Substitutions in a nanobody modelled against a CapF C-terminal domain-containing protein

A glutamate near the C terminus of the target stood out from the tyrosine, methionine and valines that preceded it. This tail, a valine-rich strand surface and a nearby loop lysine formed the site. The target was a capsular polysaccharide assembling protein CapF C-terminal domain-containing protein from the Microgenomates group. All structures were modelled, and each effect on binding came from a computed interface score rather than an experiment.

Target sequence: MKPALLNPTYIRRDKRGDFFEMLNGSNWENLSYGKMKKGAVIGNHYHKKTYVFFFILSGSATVVTLNVKTSAGDSFTLSDNEGIWFEPYVTHAVVFKKESMFLMGKSIAYDKDNPDTYEYMVVEGK

Starting nanobody, numbered sequentially rather than by an antibody scheme: QVQLVESGGGLVQPGRSLRLSCAASGYTISTFWTAWYRQAPGKQRELVASILDEDFIDYADSVKGRFTISRDNGKNTVYLQMNSLKPEDTAVYYCNVAASAYWGQGTQVTVSS

Here is the predicted structure of the unmutated complex.
């Protein structure tokens, strides 16, 4: 299965500012936020059970994906307020094209004794 | 099925140039991070150059300024232009796509008087 590109499910703009609803009606048990420098690489792994939401809040990144079961691969460029879902068995790397802020959600809580994370590199240079 | 075929290696004198090619089939080469590695006898394989797109190109310090990686998406091929070759550049050069995923069989480059 190929990853699905995402846009906000709701946007409100008024004199107070902007509001973006990233996801609505999905379950997740882990939410992370981060800032990355230009040229940073994160990911290079897949999950066997966990679904991942990844969203650029500001900035830009190229995302490289490969399904390790089917060998289907793709790449995507994400900019402000754009996101992507990663299904299980899709190894992914995020390469930041400029200084960026991101939001990441996972369907399963992190468990350090069984993290459901399997290394499979698609871009070198973490 | 993904296949990578390297070509363009050979024996050359120091100071000369070679152009390596890696022709890909079974996928679109612009989809993935692509690299050239080299391995000299008795040494570890080392990253020489890599490309994801025009804004993400990298080189080993030892080849910077002499080697250029490039991609022709119309031909589904990645190149390594190697100028000002030195005996230290003697190695088997490997094409690598998507890091852990795909490797070519390599092409020999020998630089000697």
């Amino acid at each position: 299965m190929k990853p699905a590109l995402l846009n906000p499910t709701y946007i409100r703009r008024d004199k107070r500012g902007d509001f973006f609803e990233m996801l609505n009606g999905s379950n997740w048990e882990n939410l992370s936020y981060g800032k990355m420098k230009k040229g940073a690489v994160i990911g290079n792994h897949y999950h066997k059970k966990t679904y991942v939401f990844f969203f650029i809040l500001s900035g830009s990144a190229t995302v490289v994906t490969l399904n390790v079961k089917t060998s289907a691969g793709d790449s995507f460029t994400l900019s402000d307020n754009e996101g992507i879902w990663f299904e299980p068995y899709v190894t992914h790397a995020v390469v930041f094209k400029k200084e960026s802020m991101f939001l990441m959600g996972k369907s399963i809580a992190y468990d350090k004794d069984n993290p459901d994370t399997y290394e499979y590199m698609v871009v070198e240079g973490k | 099925q993904v296949q990578l075929v390297e070509s363009g290696g050979g024996l050359v004198q120091p100071g000369r140039s070679l152009r390596l090619s890696c022709a890909a089939s079974g996928y679109t080469i612009s989809t993935f991070w692509t690299a050239w590695y080299r391995q000299a006898p008795g040494k570890q394989r080392e990253l020489v150059a890599s490309i994801l797109d025009e804004d993400f190109i990298d080189y080993a310090d030892s080849v910077k300024g002499r080697f250029t990686i490039s991609r022709d998406n119309g031909k589904n091929t990645v190149y390594l232009q190697m100028n000002s070759l030195k005996p230290e550049d003697t190695a088997v050069y490997y094409c690598n796509v998507a890091a852990s995923a795909y490797w070519g069989q390599g092409t020999q480059v020998t630089v000697s008087s």

Initially, the nanobody's CDR1 loop reached the target strand around Gly73 and the tail at Val123 and Glu124. CDR2 covered target Val41, Val95 and Lys97, while CDR3 ran along target Tyr120 to Val122. Each variant was made from and compared with the best design so far, called the working design.

The first variant had tyrosine in place of Phe32, which lay against target Val64, Leu66 and Gly73, and leucine in place of Ala98, which touched target Val122. It was far inferior by the score and was dropped. No reliable binding mode emerged. The added hydroxyl may have suited the nonpolar patch poorly, but neither substitution was tested alone.

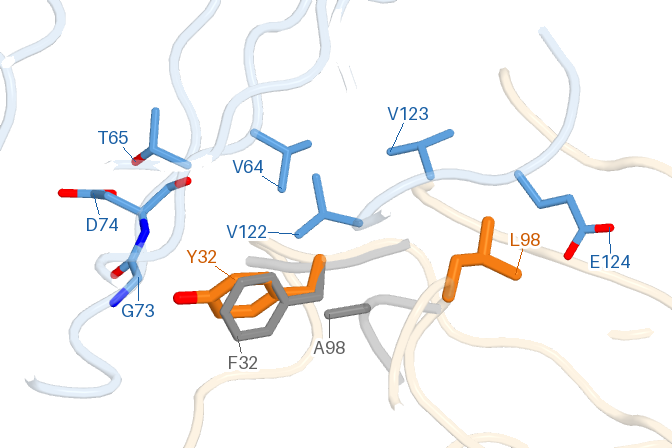
Tyrosine in place of Phe32 and leucine in place of Ala98, laid onto the earlier pose, with old side chains gray, new ones orange and target residues, including Val64, Gly73 and Val122, blue. Here and below, any dashes link polar atoms that lie close in one sampled model; the text goes by what most predictions agree on, which may be fewer bonds.

Leucine in place of Ala98 was next paired with alanine in place of Ser100, which rested on target Tyr120 and Met121 and hydrogen-bonded to the Met121 backbone. By the score, this variant was inferior. Its placement was uncertain, so loss of the serine hydroxyl was only a possible cause.

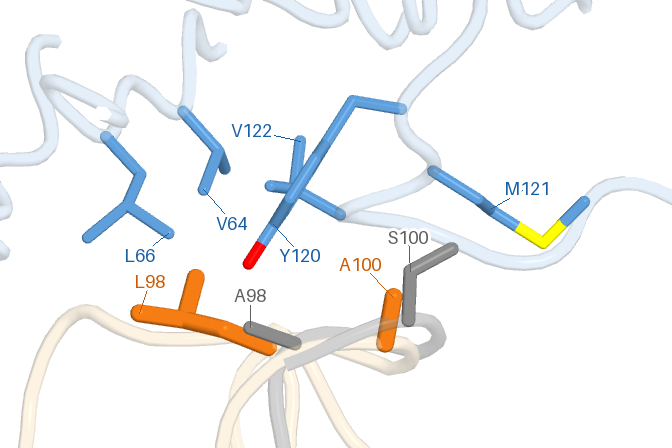
Alanine in place of Ser100 and leucine in place of Ala98, near target Tyr120, Met121 and Val122.

Another variant combined leucine in place of Ala98 with glutamine in place of Asp58, a CDR2 residue lacking a steady target partner. It was superior by the score and became the working design. Gln58 hydrogen-bonded to the backbone of target Glu124 and Lys126, and Leu98 stayed on Val122. Framework residues Tyr37 and Leu47 settled against target Glu124, while binder Phe32 shifted from Val64 and Leu66 toward Asp74. Unlike aspartate, glutamine can donate hydrogen bonds and would not repel Glu124, which plausibly helped, although leucine may also have contributed.

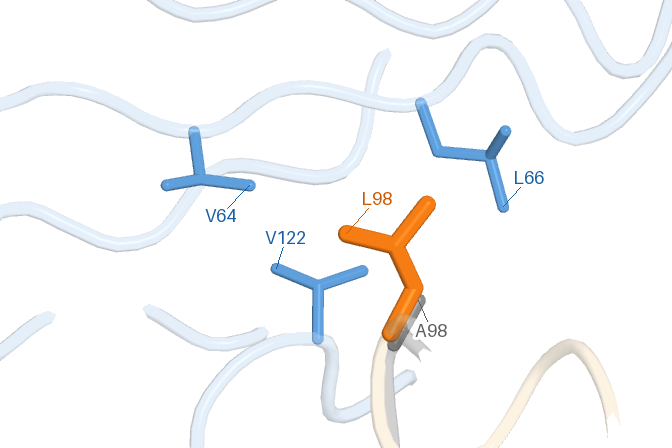
Leucine in place of Ala98, near target Val64, Leu66 and Val122.

Arginine was then put in place of Thr31, whose backbone bonded to target Ser75, and phenylalanine in place of Tyr102, which grazed target Leu66 and Ser71. The pair proved superior by the score and was carried forward. Arg31 kept the backbone bond and also bonded to the Ser75 backbone, while Phe102 only brushed Ser71. Binder Tyr27 gained a hydrogen bond to the target Gly73 backbone, and binder Phe56 left Gly39. Closer attachment of CDR1 to this strand was a likely explanation.

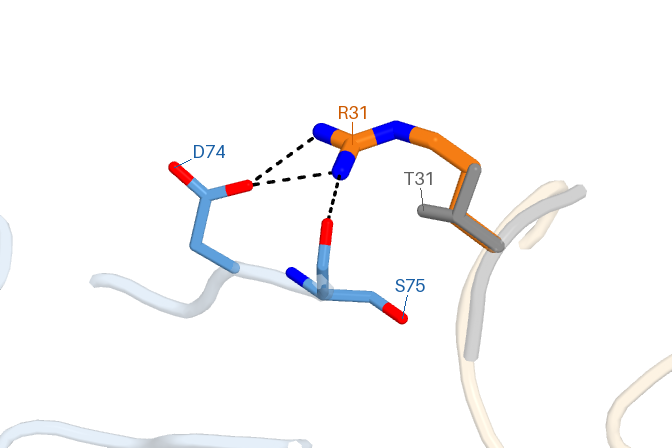
Arginine in place of Thr31, beside target Asp74 and Ser75.

The next variant carried leucine in place of Ile29, which had no consistent target contact, and aspartate in place of Ser100, on target Tyr120 and Met121. The score was essentially unchanged, and neither was kept. Asp100 reproduced the serine's contacts and Leu29 stayed off the target, which fitted the result, although binder Tyr27 gained packing against Gly73.

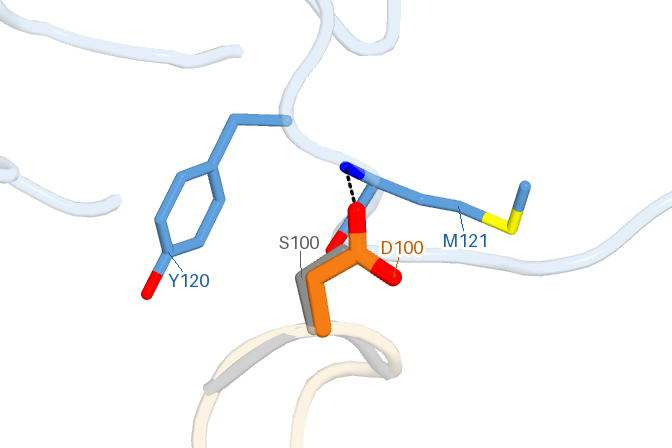
Aspartate in place of Ser100, beside target Tyr120 and Met121.

Aspartate in place of Ser100 was also tried with threonine in place of Phe32, then lying along target Gly73 to Ser75, and aspartate in place of Glu54, which had no steady partner. This variant was about level with the working design and was not adopted. Thr32 only skimmed target Val64 and Ser75, and binder Tyr27 lost its bond to Gly73; contacts at positions 54 and 100 were unaltered. The ring at position 32 thus seemed dispensable in this combination.

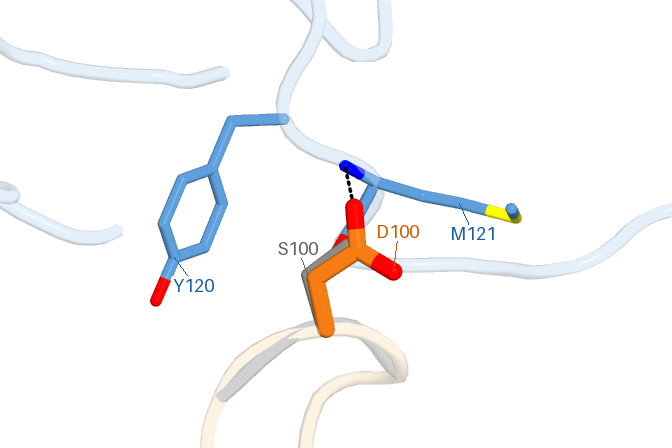
Aspartate in place of Ser100, with target Tyr120 and Met121.

Leucine in place of Arg31, leucine in place of Asp53 and histidine in place of Phe56 followed. Arg31 had bonded to target Ser75, Asp53 had formed a salt bridge with Lys97, and Phe56 had covered Val41, Val95 and Val123. The result was far inferior by the score and could not be placed with confidence. Removing a charge pair while setting a polar ring on valines could account for this.

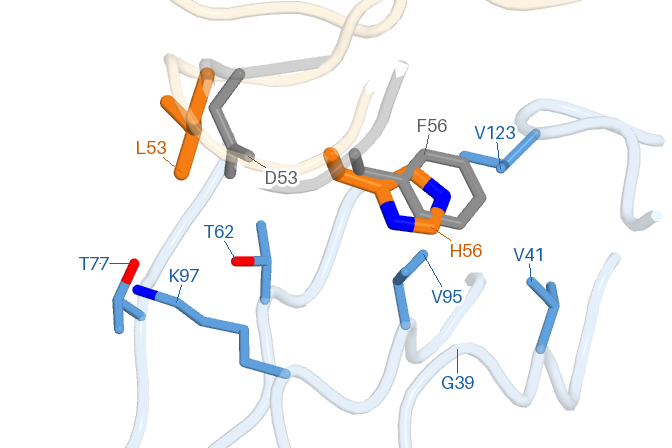
Histidine in place of Phe56 and leucine in place of Asp53, near target Val41, Val95 and Lys97.

Threonine in place of Arg31, at target Ser75, came with glutamine in place of Asp55, another salt-bridge partner of target Lys97. This was inferior by the score. Thr31 retained only its backbone bond, and Gln55 scarcely reached Lys97. Binder Asp53 also lost its bridge, and binder Gln58 and Tyr59 lost their bonds to target Lys126. Weaker charge pairing, loss of the arginine or both may have been responsible.

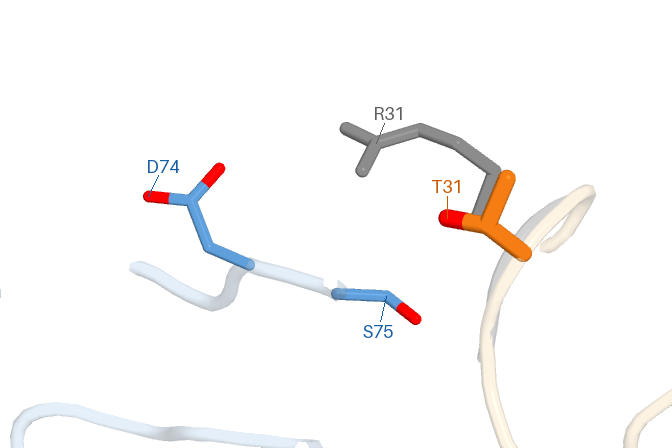
Threonine in place of Arg31, beside target Asp74 and Ser75.

A further variant had methionine in place of Trp33, which lay over target Val123 and Glu124, and leucine in place of Ser100, the partner of target Met121. The score judged it far inferior. No dependable pose was obtained. Methionine lacks the broad face of tryptophan and a leucine side chain cannot hydrogen-bond, so either might have loosened the modelled hold on the tail.

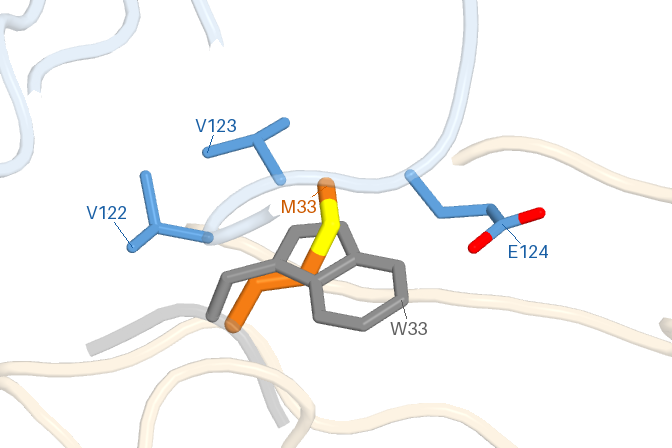
Methionine in place of Trp33, near target Val122, Val123 and Glu124.

Asparagine in place of Arg31 and tryptophan in place of Asp53 altered the partners of target Ser75 and Lys97, respectively. Together they were far inferior by the score. Asn31 kept just the backbone bond. Trp53 leaned on target Thr62 and Lys97, and binder Phe56 lost contact with Val41 and Val123. The bulky ring may have disturbed its neighbour as well as removing a salt bridge.

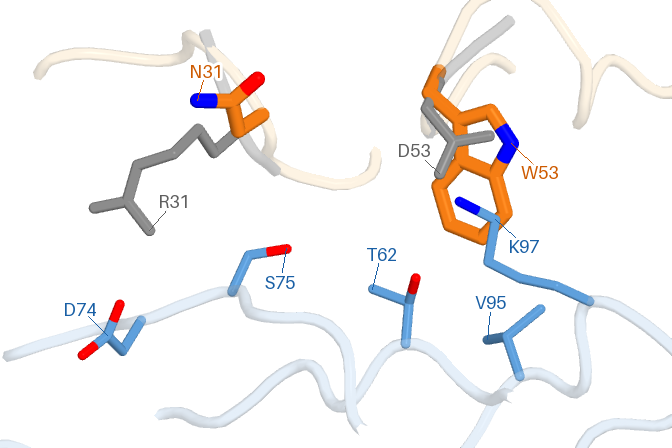
Tryptophan in place of Asp53 and asparagine in place of Arg31, near target Thr62, Ser75 and Lys97.

Next came aspartate in place of Glu54, which was off the target, aspartate in place of Gln58, bonded to target Glu124 and Lys126, and glutamate in place of Ser100, on Tyr120 and Met121. By the score, the variant was far inferior. Contacts at positions 54 and 100 were unchanged, but Asp58 made no steady contact and binder Tyr59 lost its bond to Lys126. This pointed to the acid at position 58, near target Glu124, without isolating it.

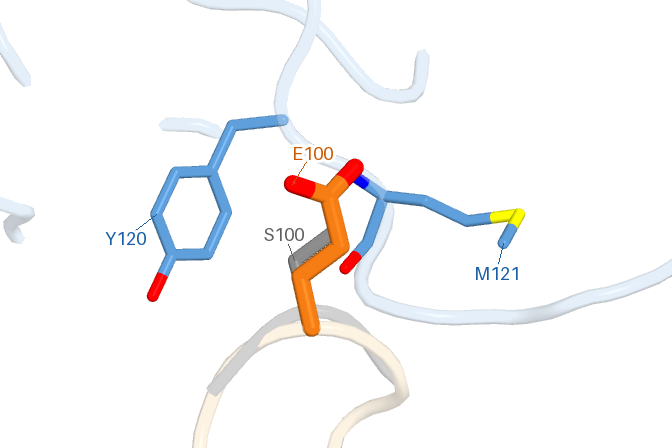
Glutamate in place of Ser100, beside target Tyr120 and Met121.

Phenylalanine in place of Trp33, leucine in place of Phe56 and valine in place of Leu98 changed residues that together covered target Val41, Val95 and Val122 to Glu124. This combination was far inferior by the score, and its position on the target was unresolved. Each replacement was nonpolar but smaller, suggesting that size and shape mattered alongside hydrophobicity.

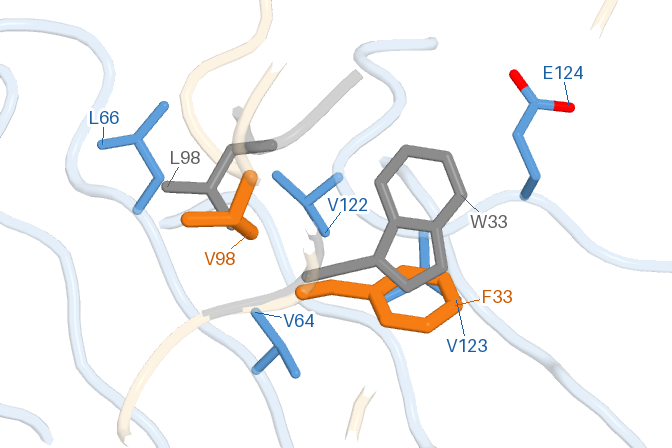
Phenylalanine in place of Trp33 and valine in place of Leu98, near target Val122, Val123 and Glu124.

Tyrosine in place of Arg31, bonded to target Ser75, was combined with tryptophan in place of Phe102, which lightly touched target Ser71. The variant came out inferior by the score. Trp102 reached target Leu66, but Tyr31 held only the backbone bond and binder Tyr59 released target Lys126. The added packing apparently did not offset the lost hydrogen bonding.

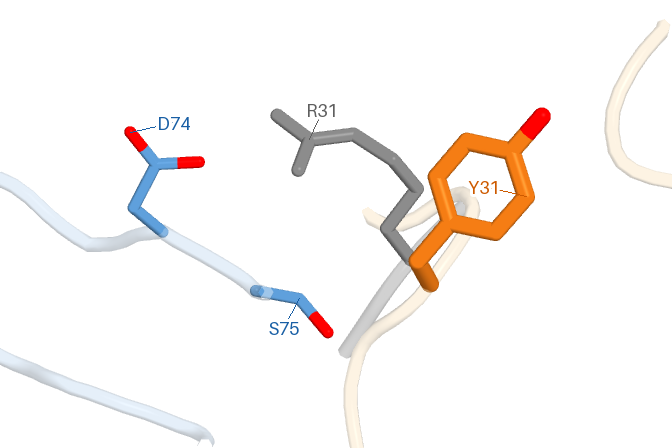
Tyrosine in place of Arg31, beside target Asp74 and Ser75.

Glycine in place of Ser30 and asparagine in place of Thr34, both at CDR1 positions without steady target contacts, accompanied aspartate in place of Ser100, on target Tyr120 and Met121. This variant was superior by the score and became the working design. Gly30 and Asn34 remained off the target and Asp100 matched the serine, so the contacts did not explain the gain. Asp100 had earlier appeared in variants that scored level, hinting at an indirect effect of the CDR1 substitutions on loop shape.

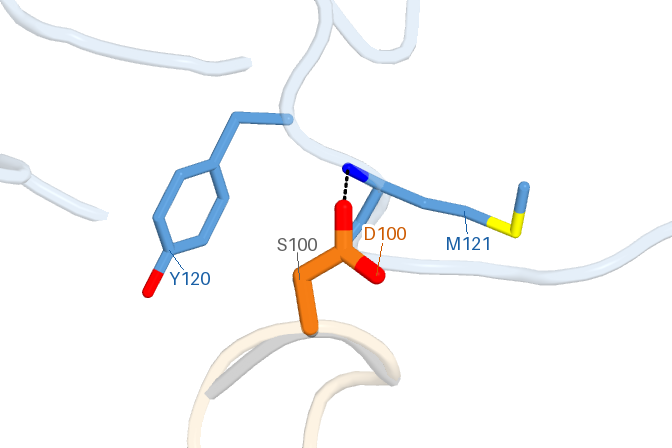
Aspartate in place of Ser100, against target Tyr120 and Met121.

The following variant had threonine in place of Tyr59, whose backbone bonded to target Lys126, and isoleucine in place of Leu98, on target Val122. It was far inferior by the score. Ile98 additionally touched target Leu66 and binder Phe32 regained Val64, but Thr59 lost its partner. Packing of binder Tyr37 on Glu124 and of binder Leu52 on Val64 also disappeared. The new beta-branched residues may have shifted the nanobody's fit along the tail.

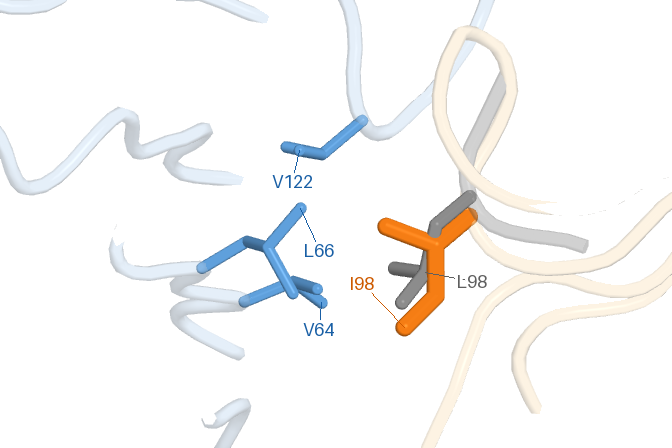
Isoleucine in place of Leu98, near target Val64, Leu66 and Val122.

Glutamine in place of Phe56, on target Val41, Val95 and Val123, was tested with proline in place of Leu98, on Val122. The score placed this variant far below the working design, and no trustworthy pose resulted. A polar amide would cover valines poorly, and proline could have distorted the CDR3 backbone.

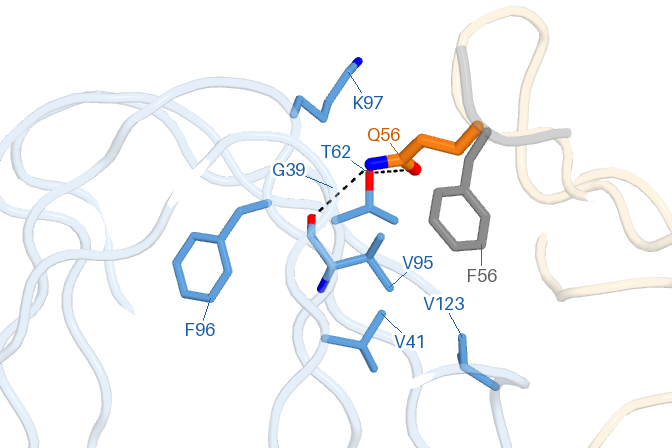
Glutamine in place of Phe56, near target Val41, Val95 and Val123.

Tyrosine in place of Phe32, along target Gly73 to Ser75, was joined by threonine in place of Asp100, on target Tyr120 and Met121. The pair was far inferior by the score. Tyr32 hydrogen-bonded to the Gly73 backbone but left Ser75, while Thr100 kept its hydrogen bonds but no longer packed against Met121. Binder Arg31 lost its bond to the Ser75 backbone, and binder Phe56 lost Val123. These scattered losses probably outweighed the new bond.

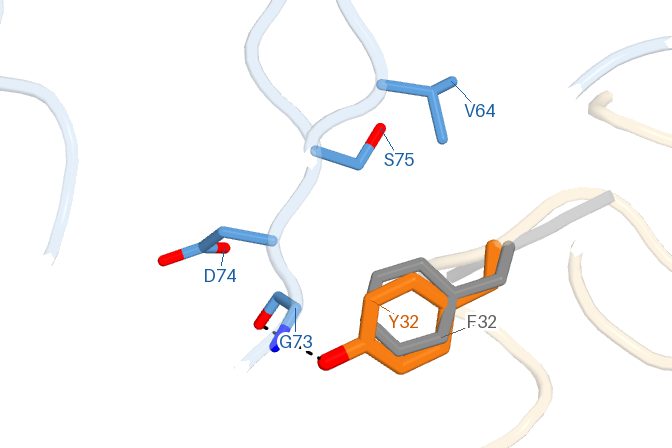
Tyrosine in place of Phe32, near target Val64, Gly73, Asp74 and Ser75.

Tyrosine was introduced in place of both Phe56, over target Val41, Val95 and Val123, and Leu98, on Val122. By the score, this was far inferior. The complex could not be modelled reliably, but crowding or burial of an unpaired hydroxyl against valines was a plausible cause.

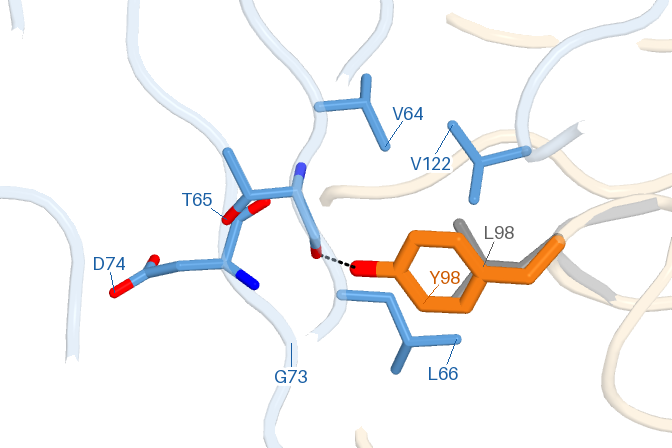
Tyrosine in place of Leu98, near target Val64, Leu66 and Val122.

Histidine in place of Tyr27, which bonded to the backbone of target Ser71 and Gly73, was paired with valine in place of Asp53, bridged to Lys97. The variant was far inferior by the score. His27 had no steady partner and Val53 merely grazed target Thr62. Binder Asp55 also lost Lys97, and binder Phe56 exchanged Val123 for Gly39. Histidine was perhaps too short to reach the strand, and the aspartates appeared to hold the lysine jointly.

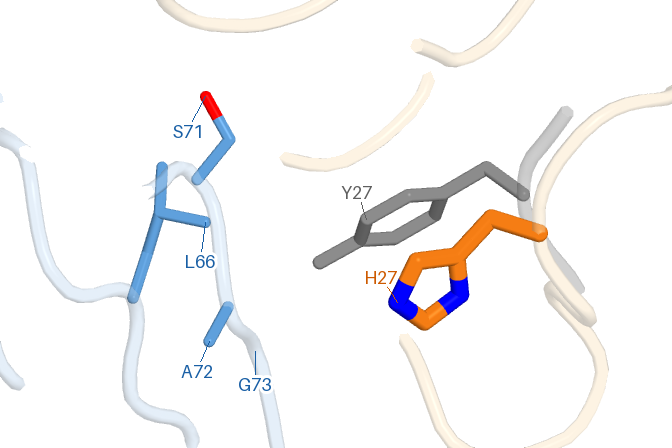
Histidine in place of Tyr27, near target Leu66, Ser71, Ala72 and Gly73.

The best design overall carried Gly30, Arg31, Asn34, Gln58, Leu98, Asp100 and Phe102. It was far superior to the starting nanobody by the score, and its interface was confidently predicted.

Final sequence: QVQLVESGGGLVQPGRSLRLSCAASGYTIGRFWNAWYRQAPGKQRELVASILDEDFIQYADSVKGRFTISRDNGKNTVYLQMNSLKPEDTAVYYCNVLADAFWGQGTQVTVSS

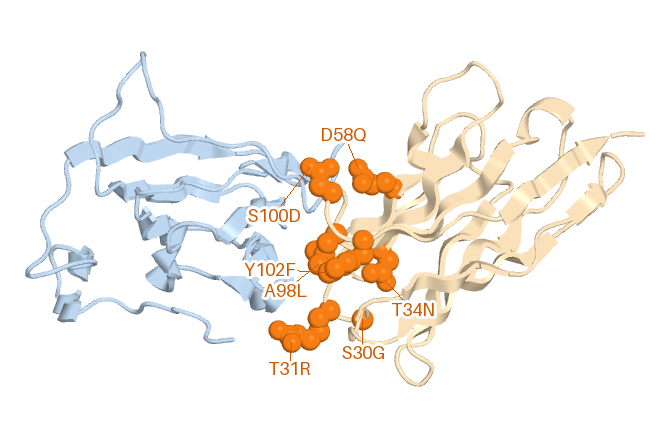
The final complex, with the target pale blue, the nanobody pale orange and side chains that differ from the start as orange spheres.

Because substitutions were always combined, preferences at single positions remained inferences. The predictions favored well-fitted nonpolar side chains over the target's valines: binder Phe56 on Val41, Val95 and Val123, Leu52 on Val64 and Val95, Trp33 on Val123, and Leu98 on Val122. Along the tail, they favored a neutral hydrogen-bond donor at binder position 58, with binder Tyr37 and Leu47 at Glu124, Tyr59 at Lys126, and serine or aspartate at position 100 against Met121. Target Lys97 was best met by both Asp53 and Asp55. The target strand from Ser71 to Ser75 suited the long hydrogen-bonding side chains of Tyr27 and Arg31, the latter also forming a salt bridge with target Asp74 in the final model. Binder position 32 accommodated phenylalanine or threonine.

The predictions disfavored variants that removed either aspartate facing Lys97, returned an acid to binder position 58, replaced Trp33 or Phe56, or put tyrosine at position 32. They also disfavored variants that gained packing through a new side chain while giving up established salt bridges or hydrogen bonds.